# Designing a minibinder for a CYTH domain-containing protein

The target is a CYTH domain-containing protein from Actinomycetes, possibly one domain of it: MSEHGVVAMSLKYAVVERERRFLVNSIPEGVVESIQITDRYVEGSRLRLREMVWPDGRRVRKLGHKVRLTDGPAAVACTSMYLDDAEWALLRQLPARTLQKVRHRVSREDWQIAVDELEDGTLLAEIDDGDTPSSTLPAWLDIAMDVSADERWTGAALAR

The starting minibinder: MIDLKSFELLSEKDKKRVEEIVKEIEEKNGNIPNAIQKKLPKGGAIFLVKRDGDLFVFLIYIKEKEVYVLELLKGKSPSSQ

Every structure and binding effect here is a computational prediction, not an experimental measurement.

## Round 1

What do Leu40→Met and Pro41→Asp do in the binder's first strand?

Result: The pair is predicted to be very harmful. Leu40 originally rests against target Thr79 and Met81, while Pro41 grazes Ser80. The variant has no reliable placement on the target, so neither substitution can be singled out. The starting design remains the incumbent, the best so far.

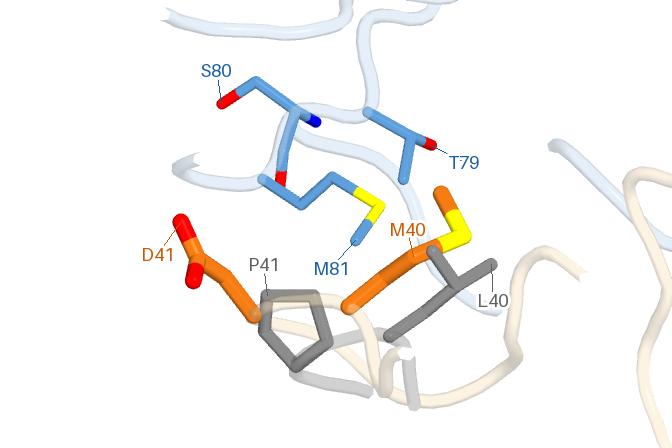
Leu40→Met and Pro41→Asp near target Thr79, Ser80 and Met81, with old side chains gray, new ones orange and target residues blue. Only one of the repeated predictions is pictured each time, with dashes for its possible hydrogen bonds; the description keeps to bonds found in a majority of the models.

## Round 2

How does the loop substitution Gly43→Met fare?

Result: The variant is expected to be a much weaker binder and is dropped. Methionine packs against target Tyr13, which glycine only brushes, so the contacts do not explain the loss. The loop may need glycine's backbone freedom.

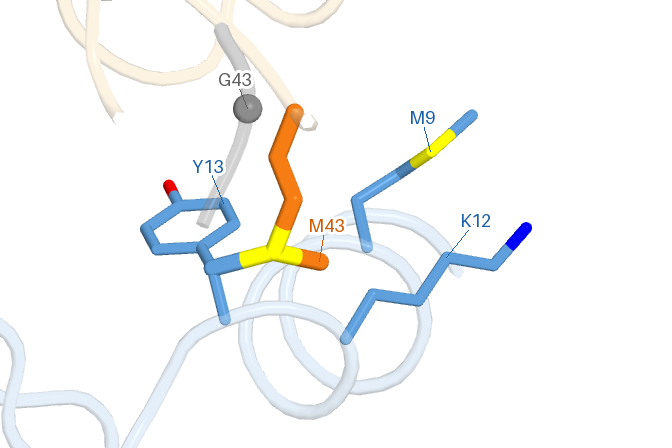
Gly43→Met with target Met9, Lys12 and Tyr13.

## Round 3

What follows from Tyr61→Phe in the third strand?

Result: The calculation disfavors it, and Tyr61 stays. Both rings lie against target Met9 and Tyr13, but phenylalanine lacks the hydroxyl that hydrogen-bonds to target Thr79, a likely reason for the loss.

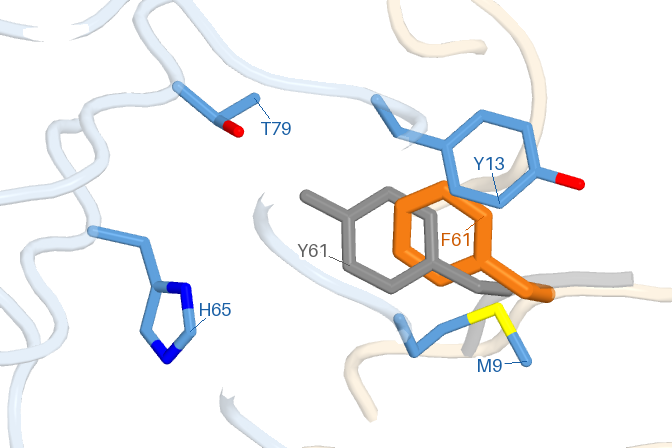
Tyr61→Phe with target Met9, Tyr13, His65 and Thr79.

## Round 4

What about Leu73→Val in the fourth strand?

Result: This design is predicted to bind more tightly and becomes the incumbent. Leucine leans on polar target Ser45, whereas valine meets hydrophobic Val42 and Leu94. Those partners, and valine's preference for strands, plausibly outweigh binder Leu70 losing touch with target Val6.

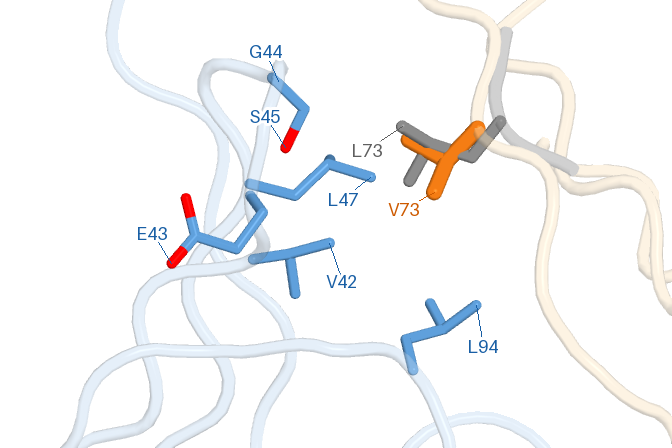
Leu73→Val with target Val42, Ser45 and Leu94.

## Round 5

Does Leu48→Ile, in the second strand, make a difference?

Result: It is predicted to be harmless, with no clear gain, and is not kept. Both isomers sit against Glu87, Leu90 and Leu91 on a target helix, which apparently accepts either shape.

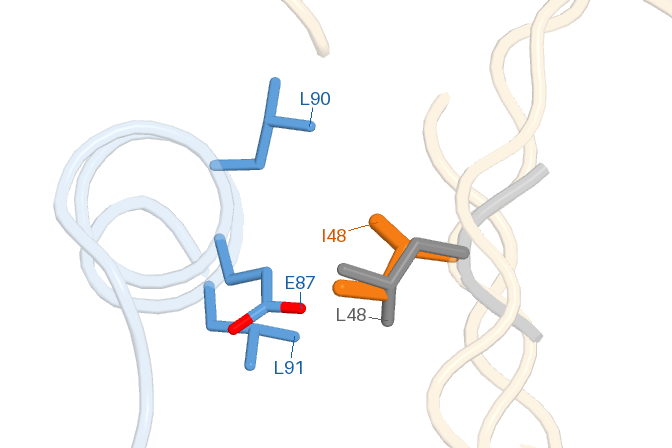
Leu48→Ile with target Glu87, Leu90 and Leu91.

## Round 6

How do Glu20→Lys, Ile46→Leu, Leu48→Ile and Pro78→Lys perform together?

Result: The calculation favors the set, and all four enter the incumbent. Binder position 20, in a helix, stays clear of the target. Position 46 keeps target Leu63 and Met81, and position 48 keeps its partners too.

In a loop, Lys78 trades proline's packing on target Leu90 and Gln93 for a backbone hydrogen bond to Gln93, while binder Ile36 gains contact with Leu90. The new bond may help, but no substitution can be credited individually.

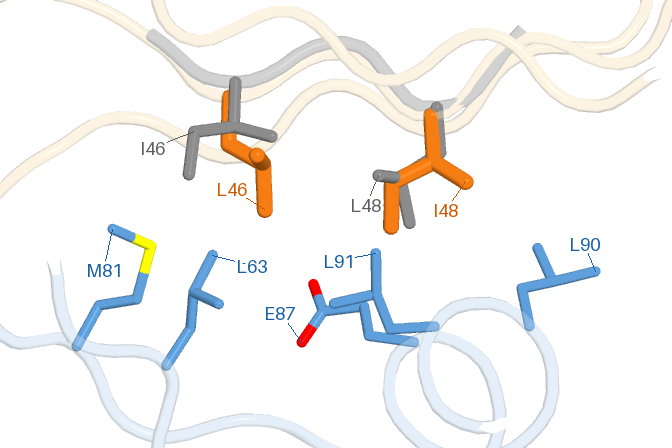
Leu48→Ile and Ile46→Leu with target Leu63, Met81, Glu87, Leu90 and Leu91.

## Round 7

What comes of Lys50→Pro, Ile62→Tyr, Gly75→Ser and Lys78→Leu?

Result: Predicted binding is about the same, so the incumbent stands. Position 50 leaves target Leu90, position 78 loses its bond to Gln93, and Ser75 only skims Leu94 and Pro95. Meanwhile, Tyr62 gains a backbone hydrogen bond to target Tyr13, and binder Asp3 bonds to the backbone of target Met1. Gains and losses may cancel.

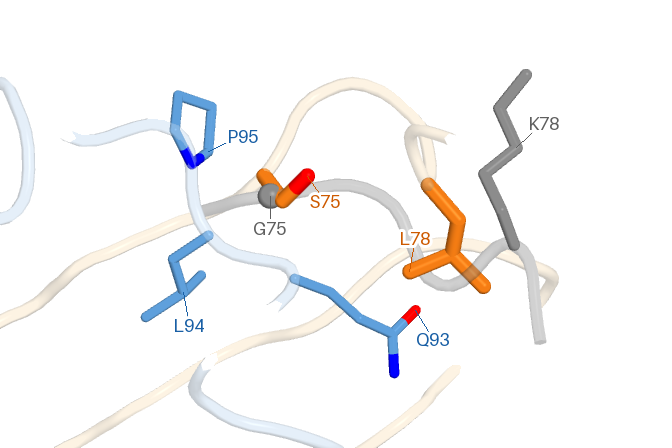
Lys78→Leu and Gly75→Ser with target Gln93, Leu94 and Pro95.

## Round 8

And Lys78→Tyr by itself?

Result: The substitution is predicted to be harmless but no improvement, so Lys78 stays. Tyrosine retains the backbone hydrogen bond to target Gln93 and adds packing there, suggesting that side-chain identity matters little at this spot.

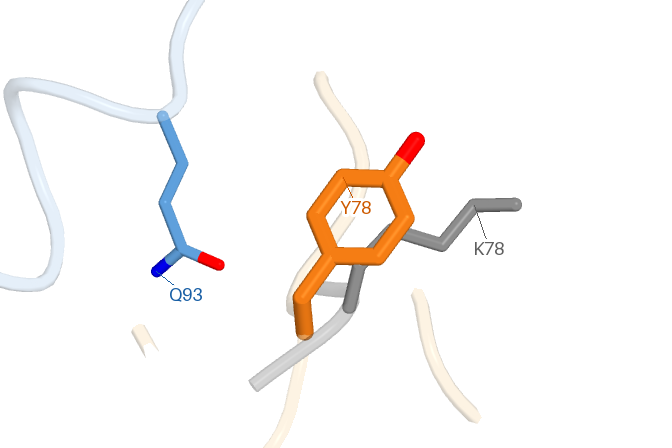
Lys78→Tyr with target Gln93.

## Round 9

What happens with Ile36→Leu, Lys38→Gly, Glu71→Phe and Ser77→Leu?

Result: The calculation strongly disfavors the set, which is discarded. No dependable complex emerges, but the incumbent shows what is at stake. Binder Lys38 forms a salt bridge with target Glu87 and hydrogen-bonds to the Tyr82 backbone. Binder Glu71 pairs with target Arg46 and hydrogen-bonds to its backbone and to His65.

Glycine and phenylalanine cannot supply those charges. That probably matters more than altering Ile36, on target Ala86, Glu87 and Leu90, or Ser77, at the fringe near Gln93, though the effects are not separated.

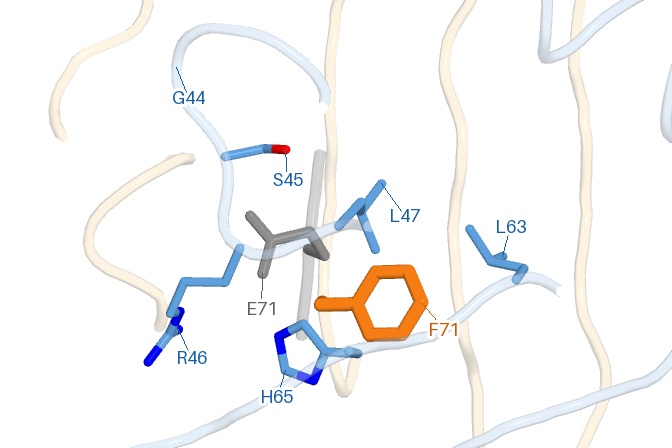
Glu71→Phe with target Ser45, Arg46, Leu47 and His65.

## Round 10

How does the binder respond to Lys38→Glu with Tyr61→Trp?

Result: It is predicted to bind far more weakly, and neither is kept. The model cannot place the variant with confidence. Glutamate would face the like charge of target Glu87, and tryptophan may crowd target Met9 and Tyr13. Either could be responsible.

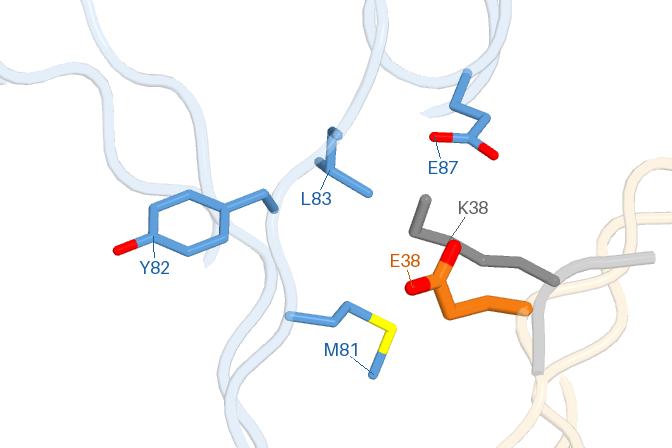
Lys38→Glu, overlaid on the incumbent's pose, with target Met81, Tyr82, Leu83 and Glu87.

## Round 11

Where do Leu4→Tyr, Ile36→Val, Leu48's successor Ile48→Tyr and Tyr61→Val lead?

Result: A much weaker binder is expected, and the incumbent holds. The variant's position on the target is uncertain, so explanations are tentative. Tyr48 may be too bulky against target Leu90 and Leu91, Val36 offers that helix less surface, and Val61 removes the ring from Met9 and Tyr13. Binder Leu4 only grazes target Val6 and Arg46 beforehand.

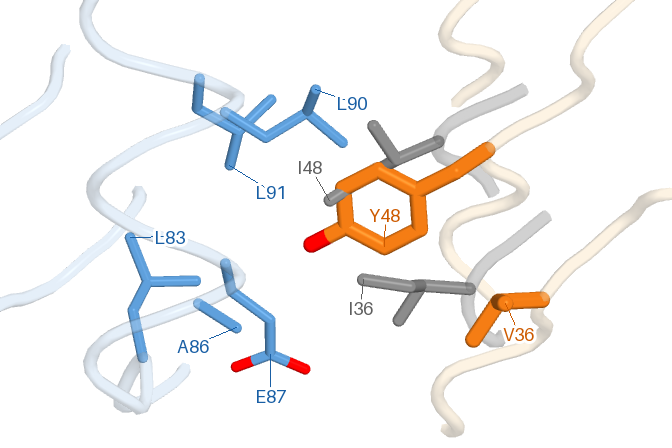
Ile48→Tyr and Ile36→Val with target Ala86, Glu87, Leu90 and Leu91.

## Round 12

What is the effect of Leu46→Asn in the second strand?

Result: It is predicted to be severely harmful, so Leu46 stays. Leucine covers hydrophobic target Leu63 and Met81, whereas polar asparagine makes no lasting contact. Binder Phe47 takes over that patch, Val49 reaches target Leu90, and Ile48 loses its hold on the target helix. The strand appears to shift without a nonpolar anchor at position 46.

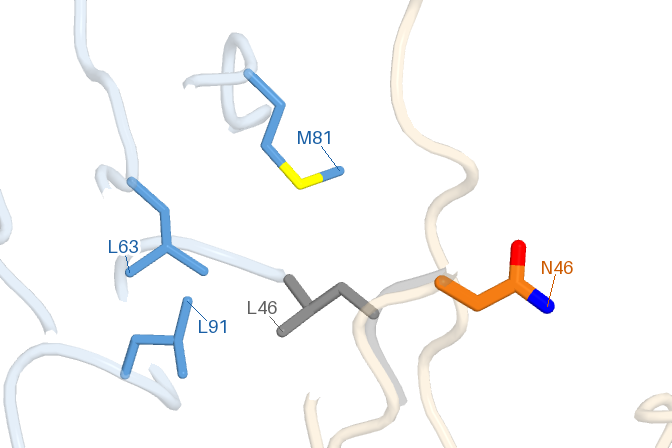
Leu46→Asn with target Leu63, Met81 and Leu91.

## Round 13

Do Ser6→Pro, in the first helix, and Ser77→Met, in a loop, change anything?

Result: The pair is predicted to be essentially neutral and is not adopted. Position 6 brushes target Gly44 either way, and Met77 merely adds a light touch on Leu90 to that on Gln93. Both seem too peripheral for these substitutions to matter.

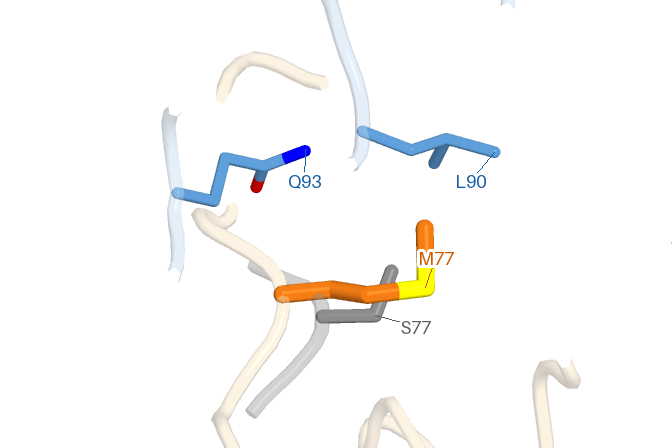
Ser77→Met with target Leu90 and Gln93.

## Round 14

What do Asp3→Tyr, Pro41→Asn, Lys63→Asp and Lys78→Ser bring?

Result: The calculation finds little difference, leaving the incumbent in place. Position 3 moves from target Ser2 to Met1, Asn41 grazes Tyr13, and Ser78 preserves the backbone bond to Gln93. Asp63 removes a like-charge encounter with target Lys12, which binder Tyr61 now touches. Relieving that repulsion brings no net benefit in this combination.

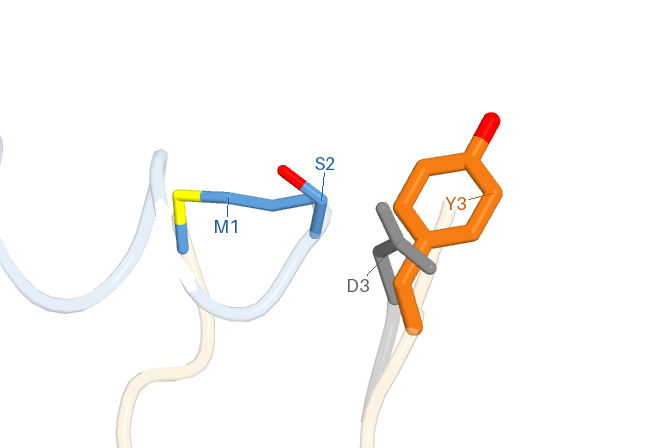
Asp3→Tyr with target Met1 and Ser2.

## Round 15

How about Lys38→Gly, Leu46→Tyr, Leu55→Gln and Lys76→Met?

Result: This variant is predicted to bind much more weakly and is set aside. Gly38 gives up the salt bridge to target Glu87 and the bond to Tyr82. Tyr46 leaves target Leu63 for Leu83 and Glu87, hydrogen-bonding to the latter while still touching Met81. Polar Gln55 loosens leucine's contact with target Leu90 and Leu94.

Binder Ile48 also loses Glu87, and Lys78 its bond to Gln93. The new contacts, including Met76 on target Pro95, apparently cannot compensate, though blame cannot be apportioned.

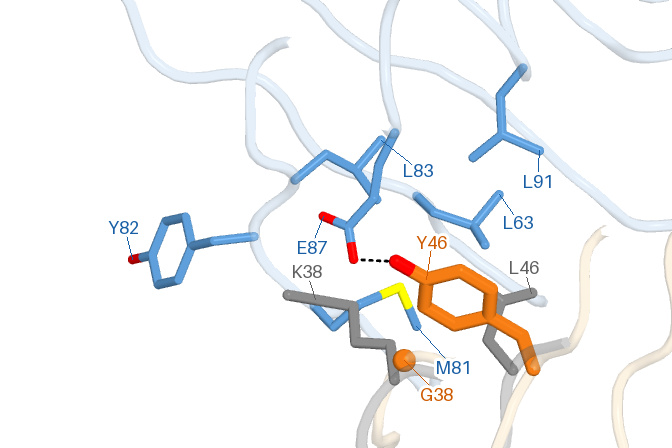
Leu46→Tyr and Lys38→Gly with target Leu63, Met81, Tyr82, Leu83 and Glu87.

## Round 16

What do Pro41→Lys and Ser77→Asp do?

Result: The pair is predicted to be helpful and joins the incumbent. Lys41 lightly touches target Tyr13, and Asp77 skims Leu90 and Gln93. Binder Tyr61 gains packing on target Lys12, but that also occurs in round 14 without a benefit. The contacts do not readily explain this gain.

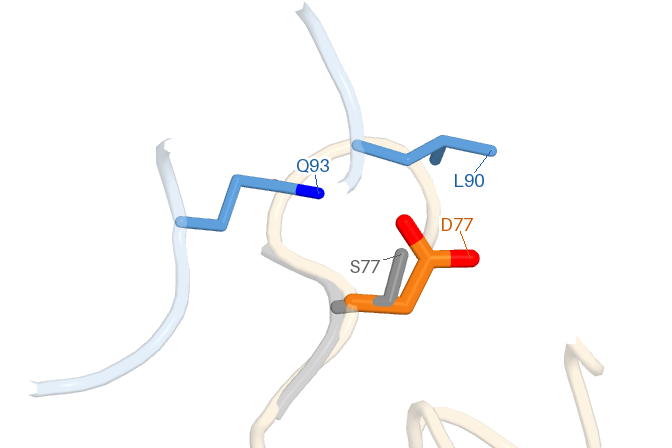
Ser77→Asp with target Leu90 and Gln93.

## The final design

The best design overall: MIDLKSFELLSEKDKKRVEKIVKEIEEKNGNIPNAIQKKLKKGGALFIVKRDGDLFVFLIYIKEKEVYVLELVKGKDKSSQ

It carries Glu20→Lys, Pro41→Lys, Ile46→Leu, Leu48→Ile, Leu73→Val, Ser77→Asp and Pro78→Lys. It is expected to be a far stronger binder than the starting design, and its interface is modelled with confidence.

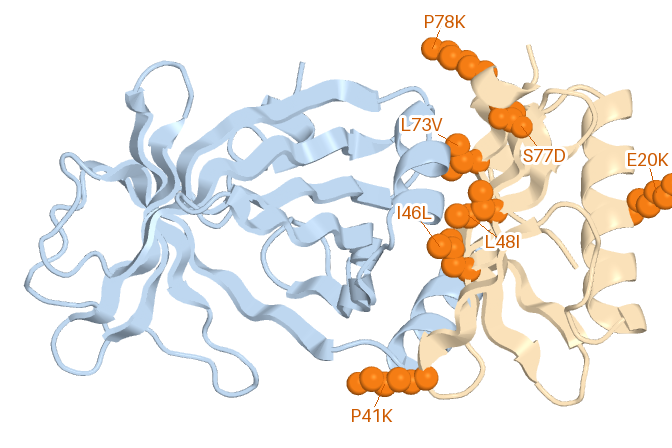
The final complex, with the target pale blue, the binder pale orange and side chains that differ from the start as orange spheres.

## What this target wants

The predictions favor aliphatic side chains along the binder's strands: isoleucine or leucine at 46 for target Leu63 and Met81, either at 48 for Leu90 and Leu91, and valine at 73 for Val42 and Leu94. Binder Ile36, Leu40, Leu55, Val57 and Leu70 extend this nonpolar surface.

Binder Lys38 and Glu71 supply opposite charges to target Glu87 and Arg46, although they are only ever replaced alongside other residues. Tyrosine is preferred at binder position 61, against target Met9 and Tyr13, even though its bond to Thr79 does not persist in the final model. Positions 77 and 78 accept varied side chains.

The calculations argue against a small polar residue at 46, methionine in place of Gly43, phenylalanine at 61, and combinations that break the salt bridges.